Engineer: The target is the bacillithiol system redox-active protein YtxJ from Paenimyroides baculatum: MNWKVLENSNQIEEIKEASHNKLQLIFKHSTRCIISKMALKNFENDFLLHDVIDAYYLDLIDYRSISNEIADDFRITHQSPQILLIKDGKVVYNESHESIDANVLKEFV

The starting binder is a nanobody, numbered sequentially along its chain: QVQLQESGGGTVQPGGSLKLSCSAAPELSSGLIKMGWFRQAPGQEREFVAGINFLVGATYYADSVKGRFTISRDNAMNAVYLQMNSVKAEDTAVYYCAARVYRGVGSKSGIKYYWGQGTQVTVSS

The two are predicted to dock like this:
């Protein structure tokens, strides 16, 4: 899977801007959490929408402050793990924990 | 309560044109994913006609209507239109507006499907 790494808070505005032309996805991942590891692996196996969705990976251990900025900016309660789907600078779908399912993203394309 | 409202149906001669409209209730606007049209003739199964994705802008058409029908949208009004040109007798049907919406709060959120009540289109000489 071809992740873009979210490691700089300036990228949040870049994601918002890009979301006007192409759906943007943020996957918040806790590298020390077994639920998050399983969710990430399942997501990577099932995600096939590379042509129509840009996918960003956010490491919650190393970049917790970026996750908090995202939660404040989009008004979406932080969860771990969590996916956010963004269009026109707004979250149009989010899911967390065991309910994360890449196949649901097909409903949005 | 009515979540989708169709209008514009009626009688049209073969080869003629007709424009259908569908508006989504305001409470659907924030979660609207797709809108489109299905049709059902008497004794037939409901079939897809045309659709538009509000998030990525893609349009979709059944083979039977490609080149004759055009779907468009009004983003400000959460509305879609079906321009029916070069209509044929086989286009006679009840036309249903449909919407796919991400809706709800918290754990009650989910993808919901809505249907309009239908508008009759009759193609007759």
């Amino acid at each position: 899977m071809n992740w873009k790494v979210l490691e700089n808070s300036n990228q949040i505005e870049e994601i918002k801007e890009a979301s006007h032309n192409k759906l943007q996805l943020i996957f918040k991942h806790s590298t020390r959490c077994i639920i998050s590891k399983m969710a990430l692996k399942n997501f990577e196996n099932d995600f096939l929408l590379h042509d129509v969705i840009d996918a960003y990976y956010l490491d919650l251990i190393d970049y917790r402050s970026i996750s908090n900025e995202i939660a404040d900016d989009f008004r979406i309660t932080h969860q771990s793990p969590q996916i956010l789907l963004i269009k026109d600078g707004k979250v149009v779908y989010n899911e967390s924990h065991e309910s994360i399912d890449a196949n649901v993203l097909k409903e949005f394309v | 309560q009515v979540q989708l409202q169709e209008s514009g149906g009626g009688t049209v001669q073969p080869g003629g044109s007709l424009k259908l409209s569908c508006s989504a209730a305001p409470e659907l606007s924030s979660g609207l994913i797709k809108m489109g049209w299905f049709r059902q003739a008497p004794g037939q199964e409901r079939e897809f006609v045309a659709g538009i994705n509000f998030l990525v802008g893609a349009t979709y058409y059944a083979d039977s209507v490609k080149g004759r029908f055009t779907i468009s949208r009004d983003n400000a009004m959460n509305a879609v239109y079906l321009q029916m040109n070069s209509v044929k007798a086989e286009d006679t049907a009840v036309y249903y507006c449909a919407a796919r919406v991400y809706r709800g709060v918290g754990s009650k959120s989910g993808i919901k499907y809505y249907w309009g009540q239908g508008t009759q289109v009759t193609v007759s000489s």

Analyst: All the structures and binding effects discussed here are computed predictions, not measurements.

Engineer: What does L55Y/V56S/Y102W do to the binder in the first round?

Analyst: Predicted affinity is far lower. In the starting binder, Leu55 and Val56 of CDR2 and Tyr102 of CDR3 together cover the target's Leu23, Val92, Tyr93 and Phe108, a largely hydrophobic patch. Two of those binder side chains grow and one turns small and polar, which may spoil the fit. The variant has no reliable pose, though, and no single edit can be blamed.

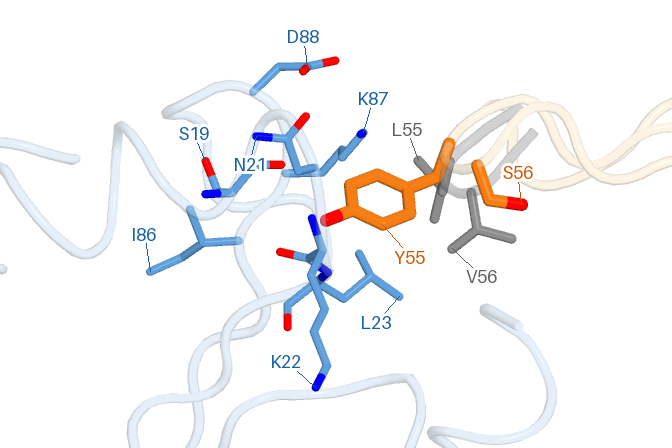
L55Y/V56S is overlaid on the earlier pose near target Leu23 and Lys87, with old side chains gray, new ones orange and target residues blue. In every panel, a dashed line is a polar contact in that particular model; a bond that most other predictions lack is treated as absent in the text.

Engineer: Back on the starting design, what about I33F/I111K?

Analyst: It underperforms badly in silico. The binder's Ile33 in CDR1 and Ile111 in CDR3 both rest against target Phe108, and Ile111 also meets target Glu107. Lysine might seem a good partner for that glutamate, but it puts a charge beside an aromatic ring, while the new phenylalanine could crowd the same spot. That is inference, since the variant cannot be placed with confidence.

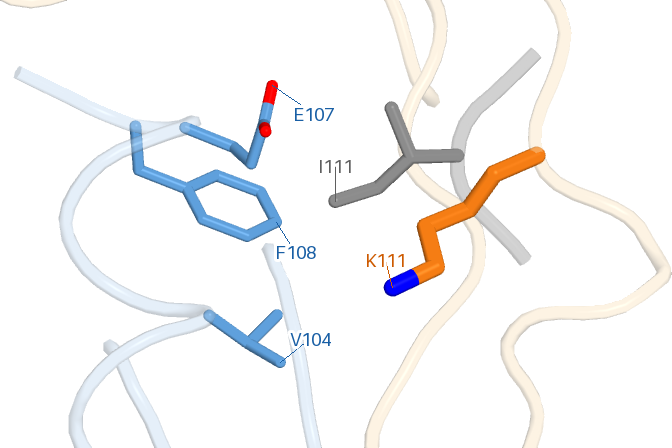
I111K is overlaid on the earlier pose beside target Val104, Glu107 and Phe108.

Engineer: And I33V/S107G?

Analyst: That comes out far behind in the prediction, with no dependable binding geometry. Valine is one carbon smaller than the isoleucine touching target Phe108, whereas binder Ser107 in CDR3 has no stable contact to lose. Looser packing is plausible, but glycine could also change how the loop moves.

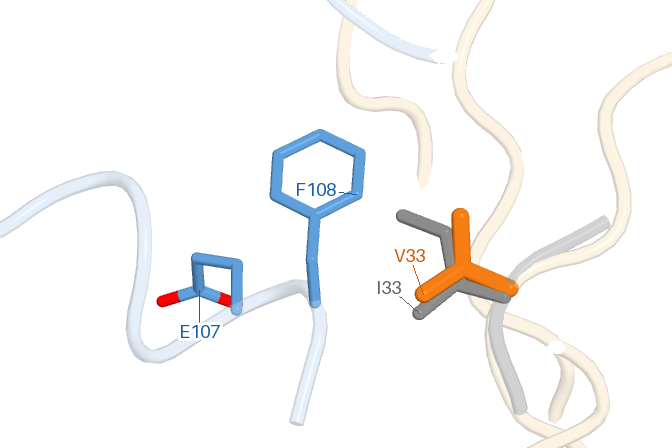
I33V is shown with target Glu107 and Phe108.

Engineer: How does I33T/Y113L fare?

Analyst: The modelled interaction gets much weaker. Threonine brings a hydroxyl to the nonpolar contact with target Phe108, and leucine cannot make the hydrogen bond that binder Tyr113 in CDR3 gives to target Glu107. Either could matter, and the new pose is too uncertain to say more. The starting design remains the running best.

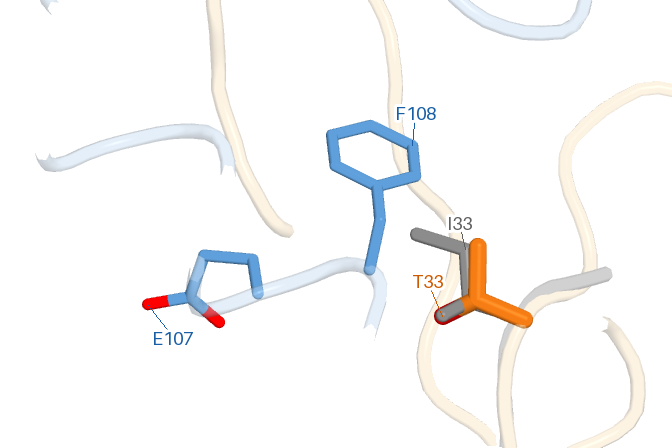
I33T is overlaid on the earlier pose next to target Glu107 and Phe108.

Engineer: What happens with G57D/S107G?

Analyst: Predicted affinity is higher, and both edits enter the running best. Neither original residue holds a steady contact. Now binder Asp57 in CDR2 forms a salt bridge with target Lys87, while binder Gly107 just grazes target Glu95. Binder Val56 also gains packing against target Val109, although binder Leu55 loses its backbone hydrogen bond to Lys87. The new charge pair is the likeliest explanation, but it is not tested alone.

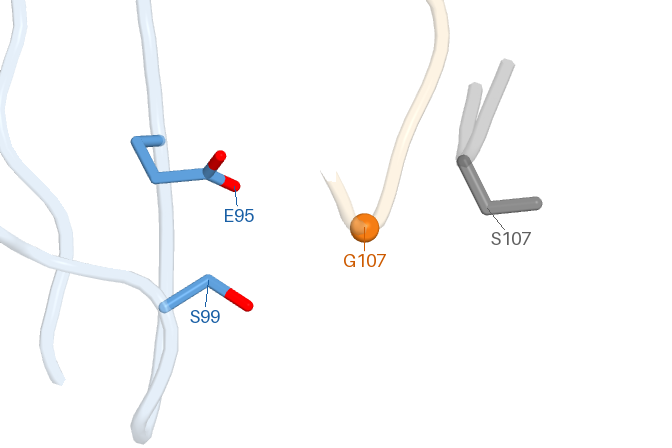
S107G is shown near target Glu95 and Ser99, with the old binder overlaid on the new pose.

Engineer: From that design, what does F54I/G107D give?

Analyst: It is predicted to be severely damaging. Binder Phe54 in CDR2 and Gly107 only brush target Lys87 and Glu95, respectively, and their replacements make no lasting contact. Nearby, the binder loses the Asp57 salt bridge, Leu55's packing on target Lys87 and Val56's on target Val109, though Leu55 regains its backbone hydrogen bond. Phe54 may help shape CDR2, or the new aspartate may be repelled by Glu95.

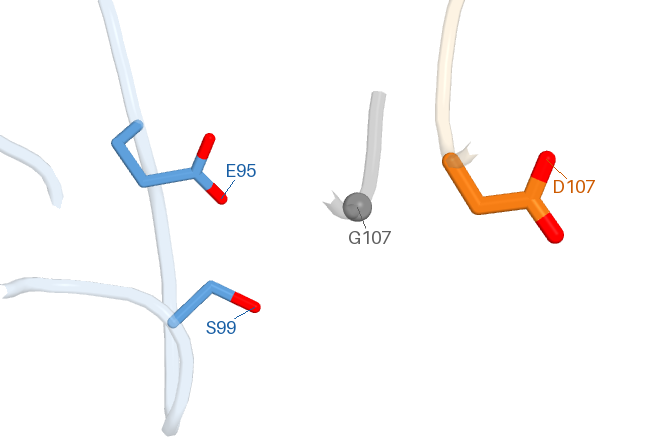
G107D is shown with target Glu95 and Ser99.

Engineer: What about I111L/Y113F in CDR3?

Analyst: It underperforms the running best in silico. Binder Leu111 still lies against target Glu107 and Phe108, but Phe113 lacks the hydroxyl that bonded to that glutamate. Binder Arg100 also loses its hydrogen bond to the Glu107 backbone, and the Asp57 salt bridge goes. New packing between binder Asn53 and target Val109 apparently does not make up for those polar contacts.

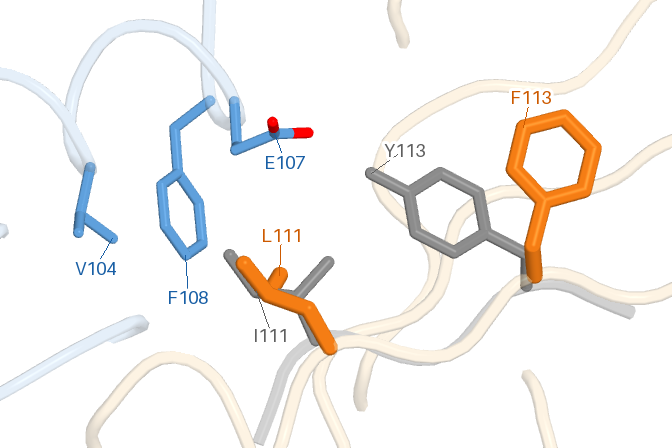
I111L/Y113F is shown beside target Val104, Glu107 and Phe108.

Engineer: How does the round with N53D/G107H turn out?

Analyst: Predicted affinity is much lower. In the running best, binder Asn53 in CDR2 hydrogen-bonds to the backbone of Val109, the last residue of the target sequence. Aspartate replaces a hydrogen-bond donor with a negative charge, which may suit that chain end poorly, and histidine adds bulk near target Glu95. No trustworthy pose emerges to check either idea.

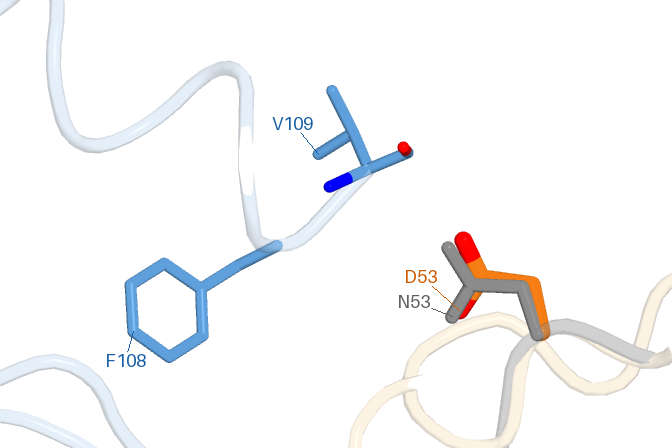
N53D is overlaid on the earlier pose by target Phe108 and Val109.

Engineer: And I33H/Y102T?

Analyst: The prediction puts it far behind and leaves its placement unresolved. Binder Tyr102 spans target Val92, Tyr93 and Phe108 and hydrogen-bonds to the backbone of target Asn94. Threonine is probably too short to do that, while histidine makes binder position 33 more polar, so Phe108 may lose two partners at once.

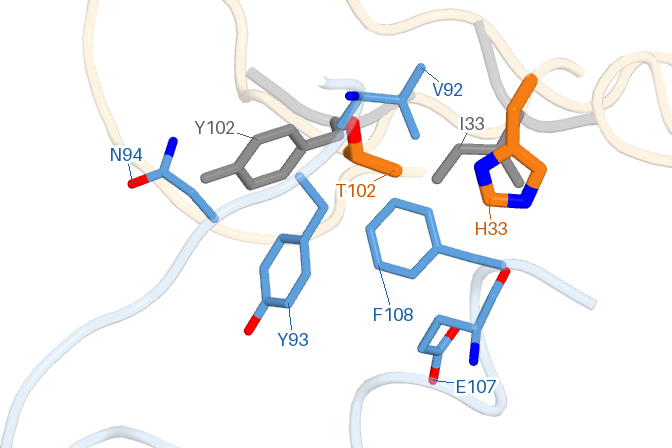
I33H/Y102T is overlaid on the earlier pose among target Val92, Tyr93, Asn94 and Phe108.

Engineer: What comes of F54V/G107F/S109I?

Analyst: The modelled interaction becomes far weaker. Binder Phe54 and Gly107 hardly touch the target, and binder Ser109 in CDR3 has no consistent partner. With no credible pose for the variant, the contacts do not explain this result.

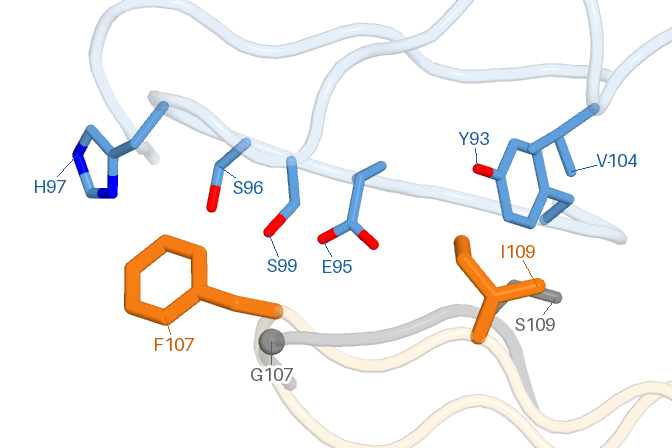
G107F/S109I is shown near target Tyr93, Glu95, Ser99 and Val104.

Engineer: How about L55V/G107W/I111L?

Analyst: That set is predicted to be highly damaging, and its binding geometry is uncertain. Binder Leu55 reaches target Lys87, Val92 and Phe108, and the shorter valine may not. Tryptophan may also be too large for the place glycine occupies by target Glu95. I111L keeps its packing in an earlier round, so it is a less obvious suspect, though that variant also falls behind.

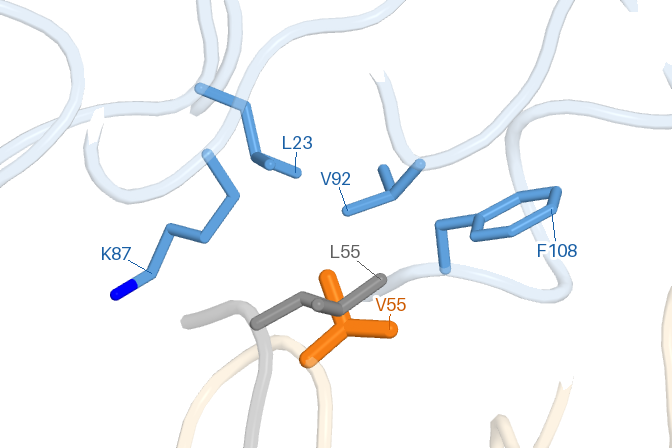
L55V is shown with target Leu23, Lys87, Val92 and Phe108.

Engineer: What does I33S/D57E do?

Analyst: It underperforms by a wide margin in silico, without settling into a clear pose. Serine removes most of the nonpolar surface that binder Ile33 offers target Phe108. Glutamate keeps the charge of binder Asp57, but its extra length could misalign the salt bridge with target Lys87.

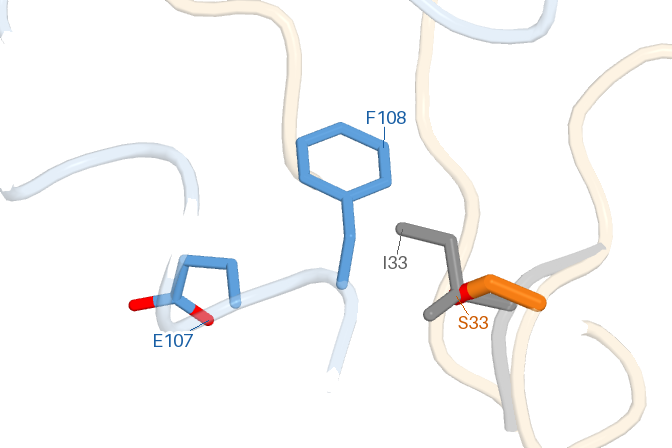
I33S is overlaid on the earlier pose beside target Glu107 and Phe108.

Engineer: And I33F/R100Y?

Analyst: Predicted affinity ends up far lower. Binder Arg100 in CDR3 holds target Glu107 through a salt bridge, packing and a hydrogen bond to its backbone. Tyrosine cannot supply the charge, and phenylalanine may be too bulky against target Phe108. The variant's own contacts cannot be read reliably. The running best still carries only G57D/S107G.

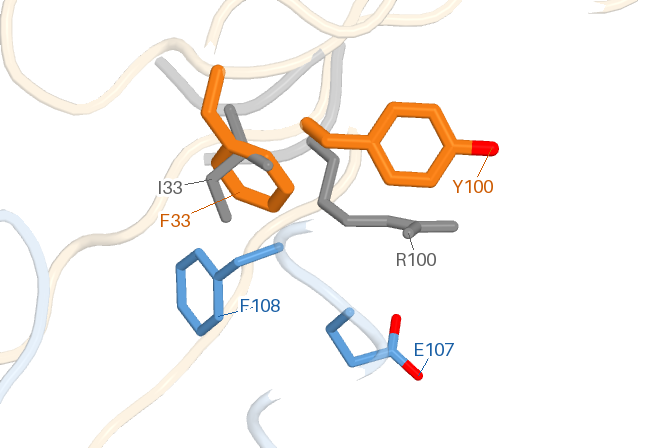
I33F/R100Y is shown with target Glu107 and Phe108.

Engineer: What is the result for L55M/V56I?

Analyst: It comes out ahead in the prediction and becomes the running best. Binder Met55 keeps leucine's contacts with target Val92 and Phe108 but trades Lys87 for Leu23. Binder Ile56 stays on target Val109 and gives up Leu23. Both side chains remain hydrophobic, and flexible, unbranched methionine may follow this patch more closely, although the two edits cannot be separated.

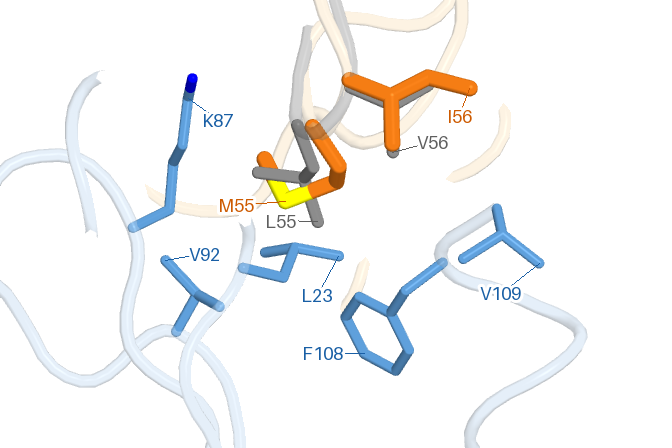
L55M/V56I is shown among target Leu23, Val92, Phe108 and Val109.

Engineer: On that background, how does Y102W/G106S/K108R fare?

Analyst: The modelled interaction gets stronger, so all three CDR3 edits join the running best. Binder Trp102 covers target Val92, Tyr93 and Phe108, where the tyrosine in the preceding design reaches only the latter two. Binder Gly106 and Lys108 merely skim the surface. In their place, Ser106 hydrogen-bonds to target Glu95 and Ser99, and Arg108 bonds to the backbone of target Asn103, lies against Val104 and forms a salt bridge with Glu107.

Any of these could contribute. Y102W also appears in the first round's much weaker variant, so an edit's presence in a losing set does not rule it out.

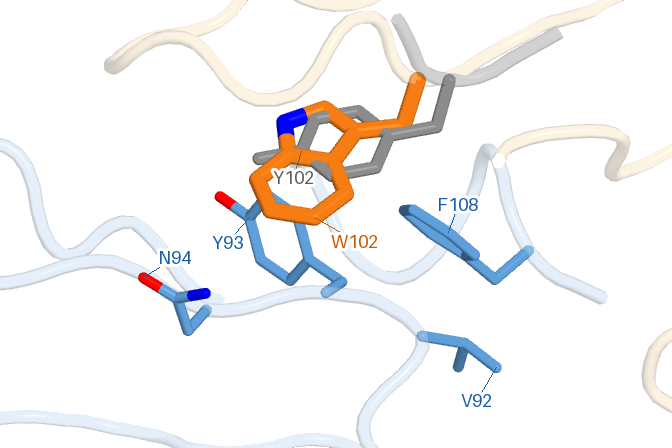
Y102W is shown with target Val92, Tyr93, Asn94 and Phe108.

Engineer: What about N53S/W102F/S106T?

Analyst: Predicted affinity is lower, and these edits are not kept. Binder position 53 makes only glancing contact before and after, and Phe102 meets the same target residues as tryptophan with a smaller ring system. Binder Thr106 packs against and hydrogen-bonds to target Asn94, leaving Glu95 and Ser99. The binder also loses Gly107's backbone bond to Glu95, the Asp57 salt bridge and Met55's contact with target Val92. Those losses seem to outweigh new contacts from binder Met55 to target Lys87 and from binder Ile56 to target Leu23.

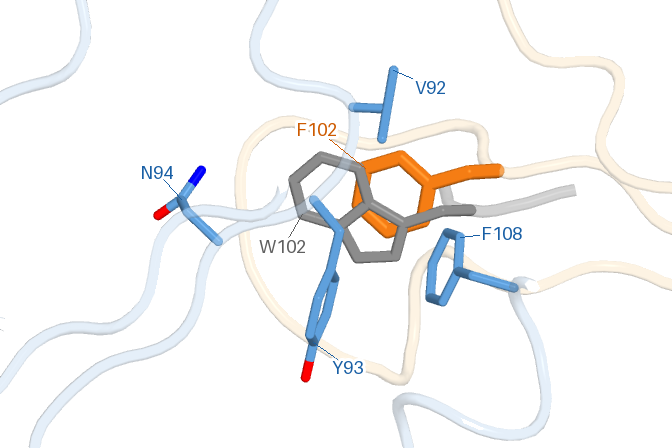
W102F is shown with target Val92, Tyr93, Asn94 and Phe108.

Engineer: Which design is best overall?

Analyst: The one carrying L55M/V56I/G57D/Y102W/G106S/S107G/K108R. It far outperforms the start in silico, and its interface is predicted with confidence.

Its sequence is: QVQLQESGGGTVQPGGSLKLSCSAAPELSSGLIKMGWFRQAPGQEREFVAGINFMIDATYYADSVKGRFTISRDNAMNAVYLQMNSVKAEDTAVYYCAARVWRGVSGRSGIKYYWGQGTQVTVSS

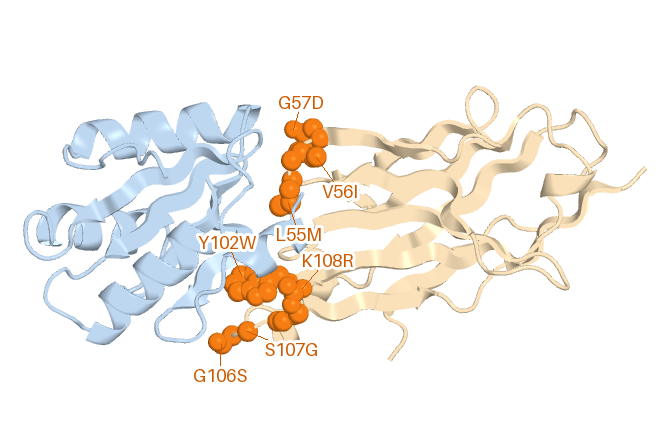
The whole final complex is shown with the target pale blue, the binder pale orange and the side chains that differ from the start as orange spheres.

Engineer: So what does this target want from a binder?

Analyst: The predictions favor hydrophobic cover for target Phe108 and the nearby Leu23, Val92, Tyr93 and Val109. The binder supplies it with isoleucines at 33, 56 and 111, a long flexible side chain at 55 and a large aromatic at 102.

Around that core, they favor matched polar partners. Target Glu107 takes binder Arg100, Arg108 and the Tyr113 hydroxyl. Target Lys87 pairs with binder Asp57, and the backbone of target Val109 with binder Lys34. Target Glu95 and Ser99 bond to the small, polar binder Ser106, with the backbone of binder Gly107 also reaching Glu95.

On the binder, the predictions argue against replacing Ile33, putting bulk or negative charge at 107, shrinking 54, 55 or 102, and removing the charge at 100 or the hydroxyl at 113. Each of those changes comes with other edits, so the warnings are inferences, best supported at 33 and 107, where several different replacements all accompany large predicted losses.